# Side-chain replacements in a minibinder against a methyltransferase DNA-binding domain protein

The target is an Actinomycetes protein containing a methylated-DNA-[protein]-cysteine S-methyltransferase DNA-binding domain. Its site combines a helical surface, where arginines lie beside nonpolar side chains, with a neighbouring stretch of loop.

Target sequence: MPEYAERVLGVAELIPSGRVMTYGDVAEWLAGEEPPSGEDPPGTGGRRTVGGPRQVGRVMALYGGAVPWWRVVRADGQFLPGSELRAMAHYREEGTPLREAARSAEGHVPRLDMRRARWDGSDPGAGG

Starting minibinder, 87 residues: MSEAEYIAERTKEAVKEKSGSDDVDVSAEQLNESENPVYEITIEFDGKEYYIILKLDPLHAYYSSDEGPFRIKFDDNGNVIEFEFVQ

Predicted starting complex, target first:
């Protein structure tokens, strides 16, 4: 597994129960962790490969099955198509804030309440 | 026709139908060499480029950029079964 992929999955593991990050939030987190580019370790799959949400999404699809994948989400709070029921079960179990779905053509699937659910990266201190 | 080409054609048809635009190009690339294929679908229409990450088996997972103008669902064979624009 590429080293970048391991780092993406590591961030997903850090997200507290009941909170989420967007694909872009994960990418920004990783960019903030990297040392200056002049210190990049050799063989890391390229220097701090500038991943946006696209690259994070690729990692989650390829390798995310064993991590809290439901905690990495779209910025608009929409559930991932095809995984709505599984994600909903996790959100309800974890108390992740949801909001009323807009009446769309097909789904009444709730959206995440991103204002309340989005984790800013601060450790609340309880988990250390 | 490869499975990636099939998925791209189905996606292109859906985008054209729903958007009403003929200026639509779609490509798809398989990202892995696994029995559980993951595809990256690149959609270009109205001068914009969108990305869909599709995982067919066992989950239909759609991973994209933080924002996207639409929501697409695929069946087990890579056919588009739902398409809508979202805000």

On the target, the helical surface includes Tyr23, Arg54, Arg58, Met60, Ala61 and Leu62, and the loop includes Arg74, Gln78, Leu80, Pro81 and Ser83. All structures and binding outcomes described here are computed rather than measured. Each mutant is made from the running best, initially the starting design, and compared with it.

## The arginine-bearing helix and its surroundings

The E40Y+E82H mutant shows much poorer predicted binding. Binder Glu40, on strand 2, originally forms salt bridges with target Arg54 and Arg58, while Glu82, on strand 6, rests against target Glu106. The mutant cannot be placed reliably on the target. Losing a negative charge beside the arginines is a plausible cause, although the two replacements are not tested separately.

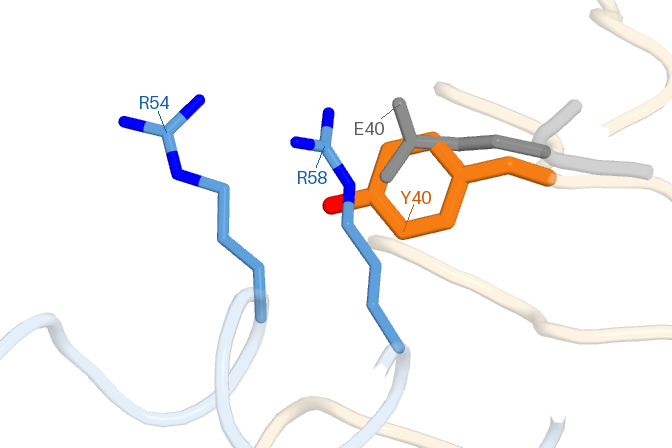
E40Y beside target Arg54 and Arg58, with the old side chain in gray, the new one in orange and target residues in blue. Only one of the repeated predictions is pictured each time, with dashes for its possible hydrogen bonds; the text follows the consensus of the predictions, so the two can differ.

With Y51D+Y63P introduced, the predicted affinity of the binder for the target falls. On binder strand 3, Asp51 keeps the tyrosine's contact with target Arg54 and adds a salt bridge. On strand 4, Tyr63 covers target Met60, Ala61 and Leu80, whereas Pro63 meets target Tyr23 and Arg74. Proline offers less nonpolar surface and suits strands poorly, which may outweigh the new charge pair.

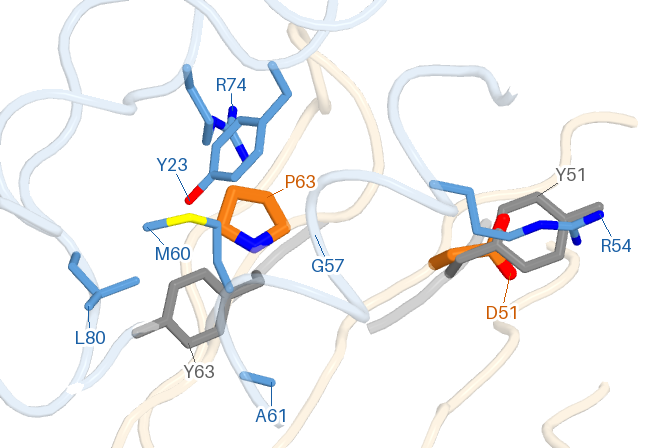
Y63P and Y51D, with target Tyr23, Arg54, Met60, Ala61, Arg74 and Leu80.

Incorporating L31Q+G68K is expected to reduce affinity sharply. Both positions lie in binder loops, where Leu31 leans against target Arg58 and Gly68 only grazes target Arg74. No dependable model of the mutant complex emerges. Glutamine makes a nonpolar contact residue polar, and lysine trades a flexible glycine for a positive charge near an arginine, so either could contribute.

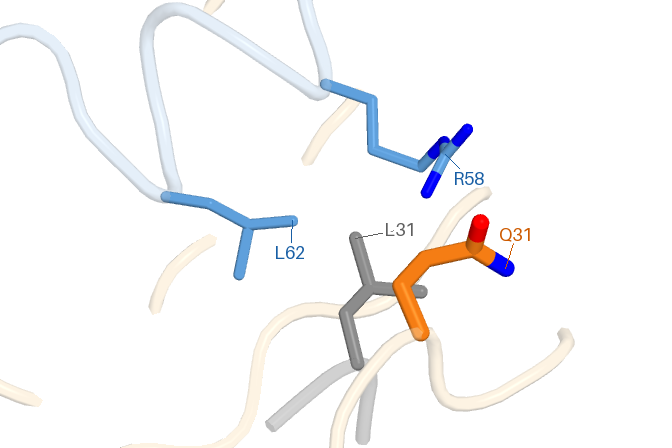
L31Q, with target Arg58 and Leu62.

Computationally, the binder carrying D66K+I72L binds less favorably than the running best. Binder loop residue Asp66 hydrogen-bonds to the backbone of target Tyr23 and Gly24 and contacts target Pro53 and Ala75. Ile72, on binder strand 5, scarcely reaches target Pro81. The mutant's placement is uncertain, but a lysine side chain cannot accept hydrogen bonds from backbone amides as aspartate can, which may explain the decline.

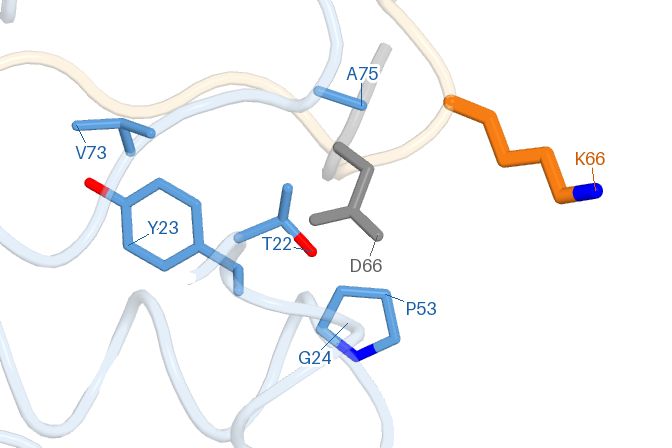
D66K, with target Thr22, Tyr23, Gly24, Pro53 and Ala75.

For E40K+V86N, the prediction is greatly reduced binding. Binder Val86 sits in a loop at the fringe of the interface, whereas Glu40 pairs directly with target Arg54 and Arg58. The mutant has no well-defined binding position. Repulsion between lysine and the arginines is the likelier cause, consistent with the earlier mutant that lacks this acid. The starting design remains the running best.

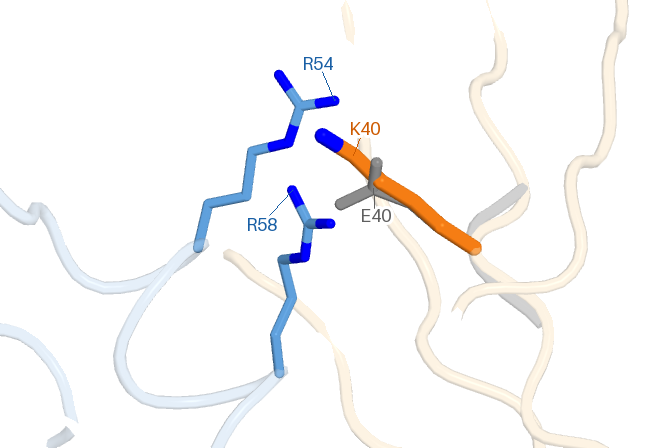
E40K laid onto the earlier design's pose, with target Arg54 and Arg58.

## The surface around target Arg74, Tyr23 and the helix

Should S64A+E67D be made, recognition of the target is predicted to improve. Binder loop residue Ser64 hydrogen-bonds to target Arg74, and Ala64 holds the same partner through its backbone. Binder Glu67 brushes target Ala75, while Asp67 has no persistent contact.

Elsewhere, binder Leu59 gains contact with target Gly82, and binder His60 with target Trp69 and Ser83. Hydrogen bonds from binder Lys55 to target Ala61 and from binder Asp66 to target Gly24 disappear. The smaller side chains may let the loop settle differently, but neither can be credited alone. Both replacements are carried forward.

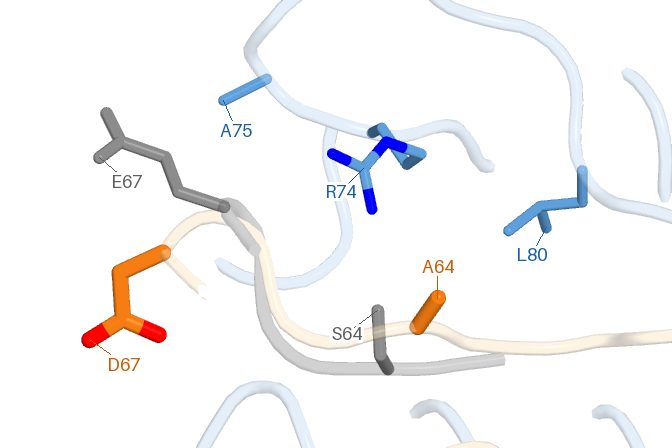
S64A and E67D, with target Arg74, Ala75 and Leu80.

The L31N+Y63M mutant shows far poorer modelled binding. In the new running best, binder Tyr63 lies against target Tyr23, Pro53, Arg54 and Gly57, but Met63 reaches only target Arg74. Binder Asn31 also retains little of the leucine's contact with target Arg58. Reduced packing at both positions probably outweighs a new salt bridge from binder Glu33 to that arginine.

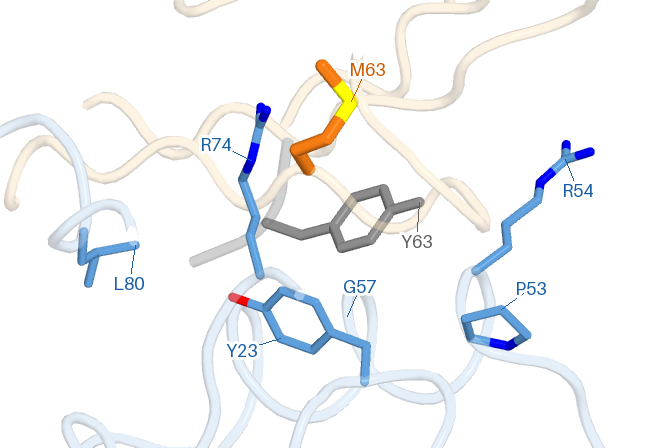
Y63M, with target Tyr23, Pro53, Arg54, Gly57 and Arg74.

With Y51D+Y62L introduced, computed affinity falls steeply. Binder Asp51 exchanges the tyrosine's hydrogen bond to target Arg54 for a salt bridge. On binder strand 4, Tyr62 covers target Met60 and Ala61 and bonds through its backbone to target Tyr23, whereas Leu62 pairs with target Pro81. Binder Ala61 loses its own backbone bond to that proline, suggesting that the strand slips along the site.

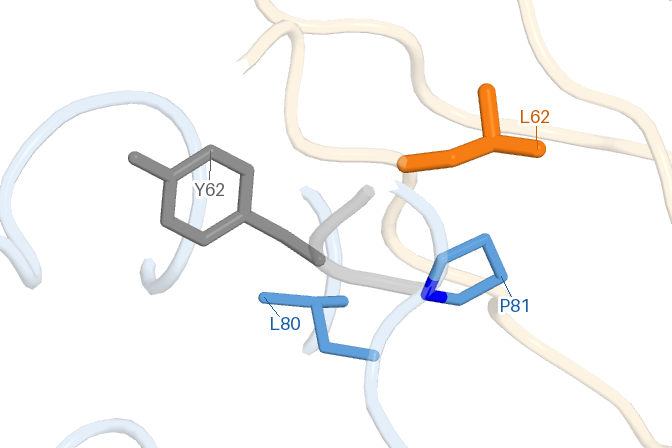
Y62L, with the old binder laid onto the new pose, beside target Leu80 and Pro81.

Incorporating H60V+Y63P is predicted to reduce affinity greatly. On binder strand 4, His60 touches target Trp69 and Ser83, while Val60 meets target Leu80. Binder Pro63 contacts target Tyr23 and Arg74 but gives up the tyrosine's hold on target Pro53, Arg54 and Gly57. A ring lost at position 63 again accompanies a decline, although always alongside another replacement.

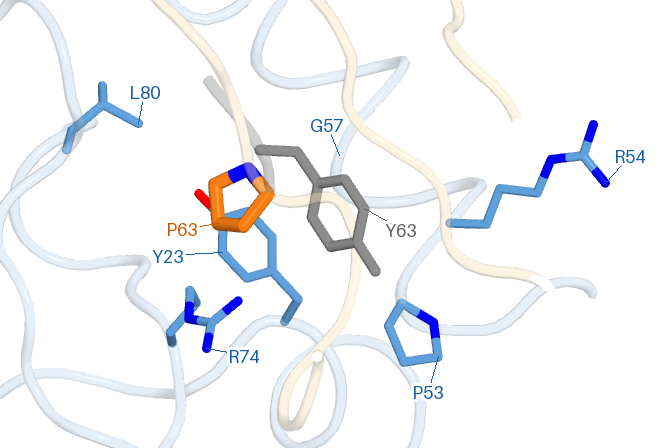
Y63P, with target Tyr23, Pro53, Arg54, Gly57 and Arg74.

Computationally, the binder carrying L31F+E40K binds far less favorably than the running best. Binder Leu31 and Glu40 both engage target Arg58, and the glutamate also pairs with target Arg54. The mutant yields no trustworthy arrangement, so the fit of phenylalanine cannot be judged. The charge reversal, shared with E40K+V86N, is the simplest explanation.

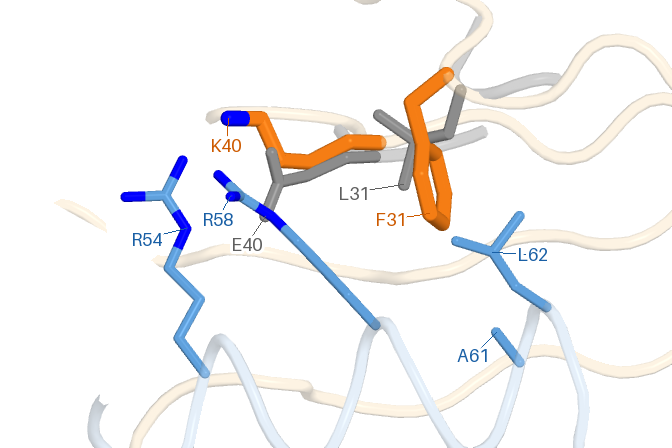
L31F and E40K laid onto the earlier design's pose, with target Arg54, Arg58, Ala61 and Leu62.

For L31Y+Y51D, the prediction is reduced binding. Binder Tyr31 keeps the leucine's contact with target Arg58 and extends to target Leu62, and Asp51 again forms a salt bridge with target Arg54. However, the binder shifts, separating its Asn32 from target Leu62 and its His60 from target Trp69 and Ser83. The recurring decline with Asp51 suggests that an acid does not suit every position near these arginines.

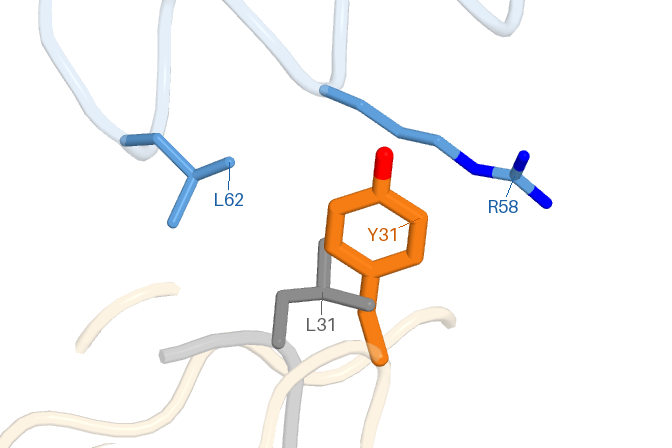
L31Y, with target Arg58 and Leu62.

## The target loop around Pro81

Should A61N+K73Q be made, recognition of the target is expected to deteriorate severely. Binder Ala61, on strand 4, sits against target Pro81 and shares a backbone hydrogen bond with it, while Asn61 makes only glancing contact. On binder strand 5, position 73 stays marginal as either lysine or glutamine. Binder Leu59 and His60 also lose contacts, so the polar asparagine may loosen this whole segment.

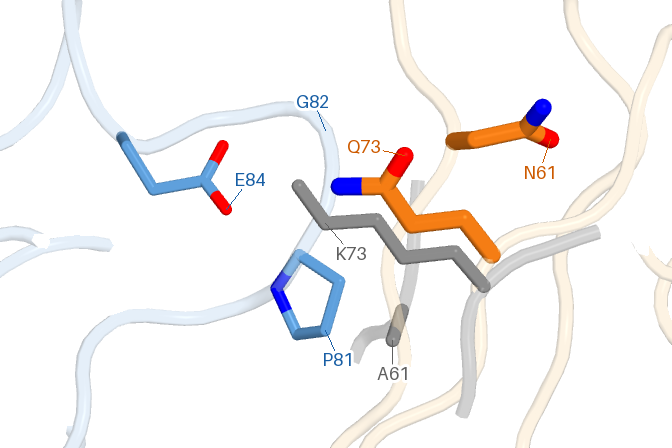
A61N and K73Q, with the old binder laid onto the new pose, beside target Pro81, Gly82 and Glu84.

The A61V+S65D mutant shows better predicted binding. Binder Val61 preserves the alanine's packing and backbone bond with target Pro81 and also reaches target Leu80. In the binder loop, Asp65 keeps the serine's backbone hydrogen bond to target Arg74. Unlike asparagine, valine is nonpolar and favors strands, while aspartate brings negative charge near an arginine, so either may help. This mutant becomes the running best.

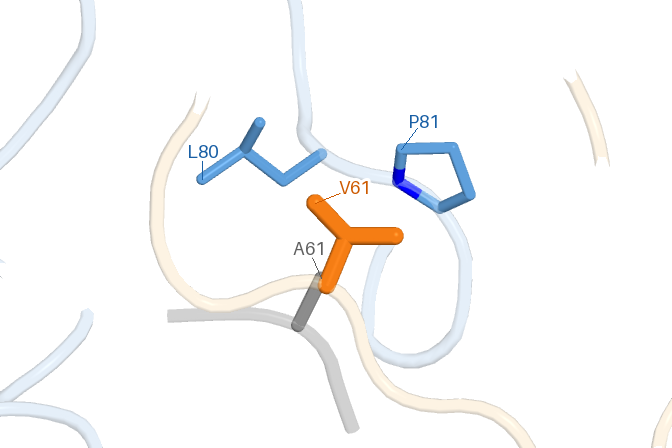
A61V, with target Leu80 and Pro81.

With H60A+Q87N introduced, modelled affinity falls. Binder position 60 trades contact with target Ser83 for target Leu80, and terminal position 87 has no lasting contact in either form. The binder shifts, losing the contact between its Val61 and target Leu80 and the backbone bond from its Tyr62 to target Tyr23. The contacts gained elsewhere apparently do not compensate.

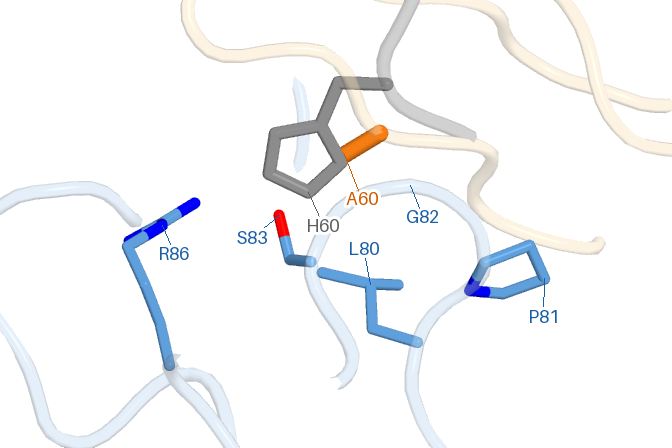
H60A, with target Leu80, Pro81, Gly82, Ser83 and Arg86.

## The binder sheet across helix and loop

Incorporating E40D+R71Q is predicted to reduce affinity sharply. Binder Asp40 retains the salt bridges with target Arg54 and Arg58 but loses the glutamate's packing against the former. On binder strand 5, Gln71 hydrogen-bonds to target Gln78, which Arg71 hardly reaches. The shorter acid may fit less well, but the contacts do not explain so large a decline.

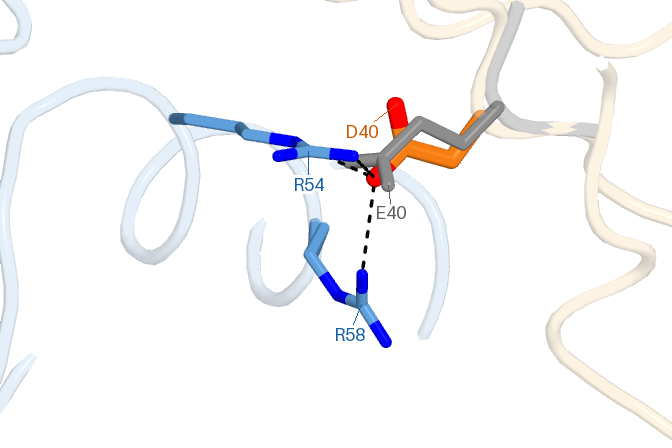
E40D, with target Arg54 and Arg58.

Computationally, the binder carrying I53Y+H60A binds more favorably than the running best. On binder strand 3, Ile53 contacts target Gly57 and Arg58. Tyr53 keeps these, spreads onto target Arg54 and Ala61, and hydrogen-bonds to Arg54. Binder Ala60 again exchanges target Ser83 for Leu80 as the binder shifts.

Because H60A accompanies a decline when paired with Q87N, tyrosine is the likelier source of the gain, though it is not tested alone. Its broad ring and hydroxyl plausibly suit a helix face where small residues lie among arginines. Both replacements are carried forward.

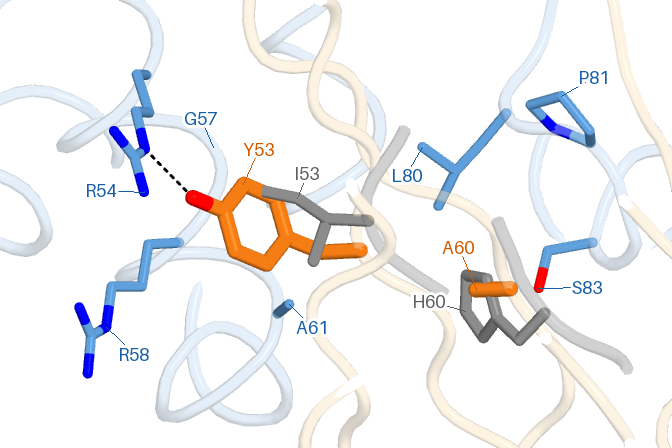
I53Y and H60A, with target Arg54, Gly57, Arg58, Ala61, Leu80 and Ser83.

For R71Y+Q87N, the prediction is weaker binding. Binder Arg71 now rests against target Gln78. Tyr71 keeps that contact, adds target Pro81 and hydrogen-bonds to target Glu84, while binder position 87 remains unengaged. These contacts do not account for the decline, and the mutant is not kept.

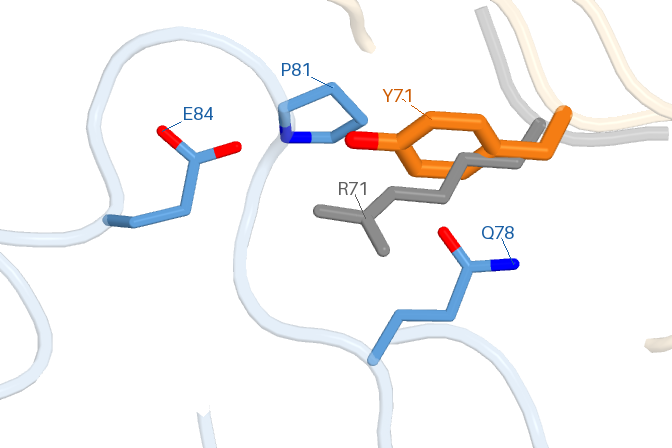
R71Y, with target Gln78, Pro81 and Glu84.

## The interface as a whole

The best design overall carries I53Y+H60A+A61V+S64A+S65D+E67D. It is predicted to bind far better than the starting design, and its interface is modelled with confidence.

Final sequence: MSEAEYIAERTKEAVKEKSGSDDVDVSAEQLNESENPVYEITIEFDGKEYYIYLKLDPLAVYYADDDGPFRIKFDDNGNVIEFEFVQ

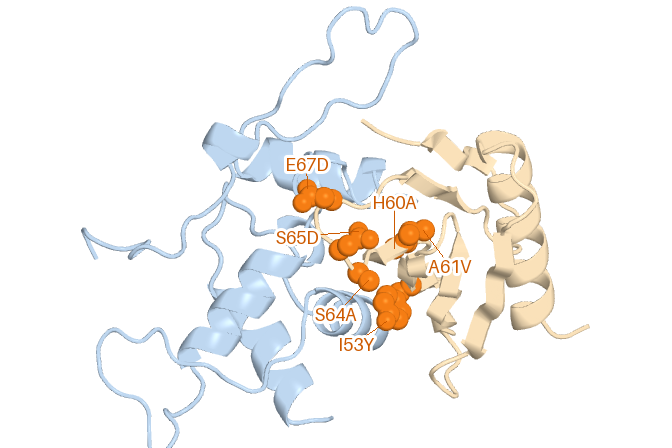
The whole final complex, with the target in pale blue, the binder in pale orange and side chains that differ from the start as orange spheres.

Against the target helix, the predictions favor a glutamate at binder position 40 to pair with target Arg54, and tyrosines at binder positions 51 and 53 to lie against that arginine and hydrogen-bond to it. Nonpolar binder Leu31 and Val38 cover the adjoining patch around target Leu62.

Along binder strand 4, they favor a compact nonpolar residue at position 61 that keeps the backbone bond to target Pro81, followed by aromatic residues at 62 and 63. In the final model, binder Tyr62 covers target Met60, Ala61 and Leu80, and binder Tyr63 meets target Tyr23, Arg74 and Pro81. Small and acidic residues are favored in the following binder loop, where Ala64 precedes Asp65, which pairs with target Arg74, and Asp66, which bonds to target Thr22 and the backbone of Tyr23 and Gly24.

Since all replacements come in pairs, preferences at single positions remain inferences. Within that limit, the predictions argue against removing, reversing or shortening the acid at binder position 40, replacing Leu31, placing lysine at 66 or asparagine at 61, and giving up the tyrosines at 51, 62 and 63, even in exchange for a salt bridge.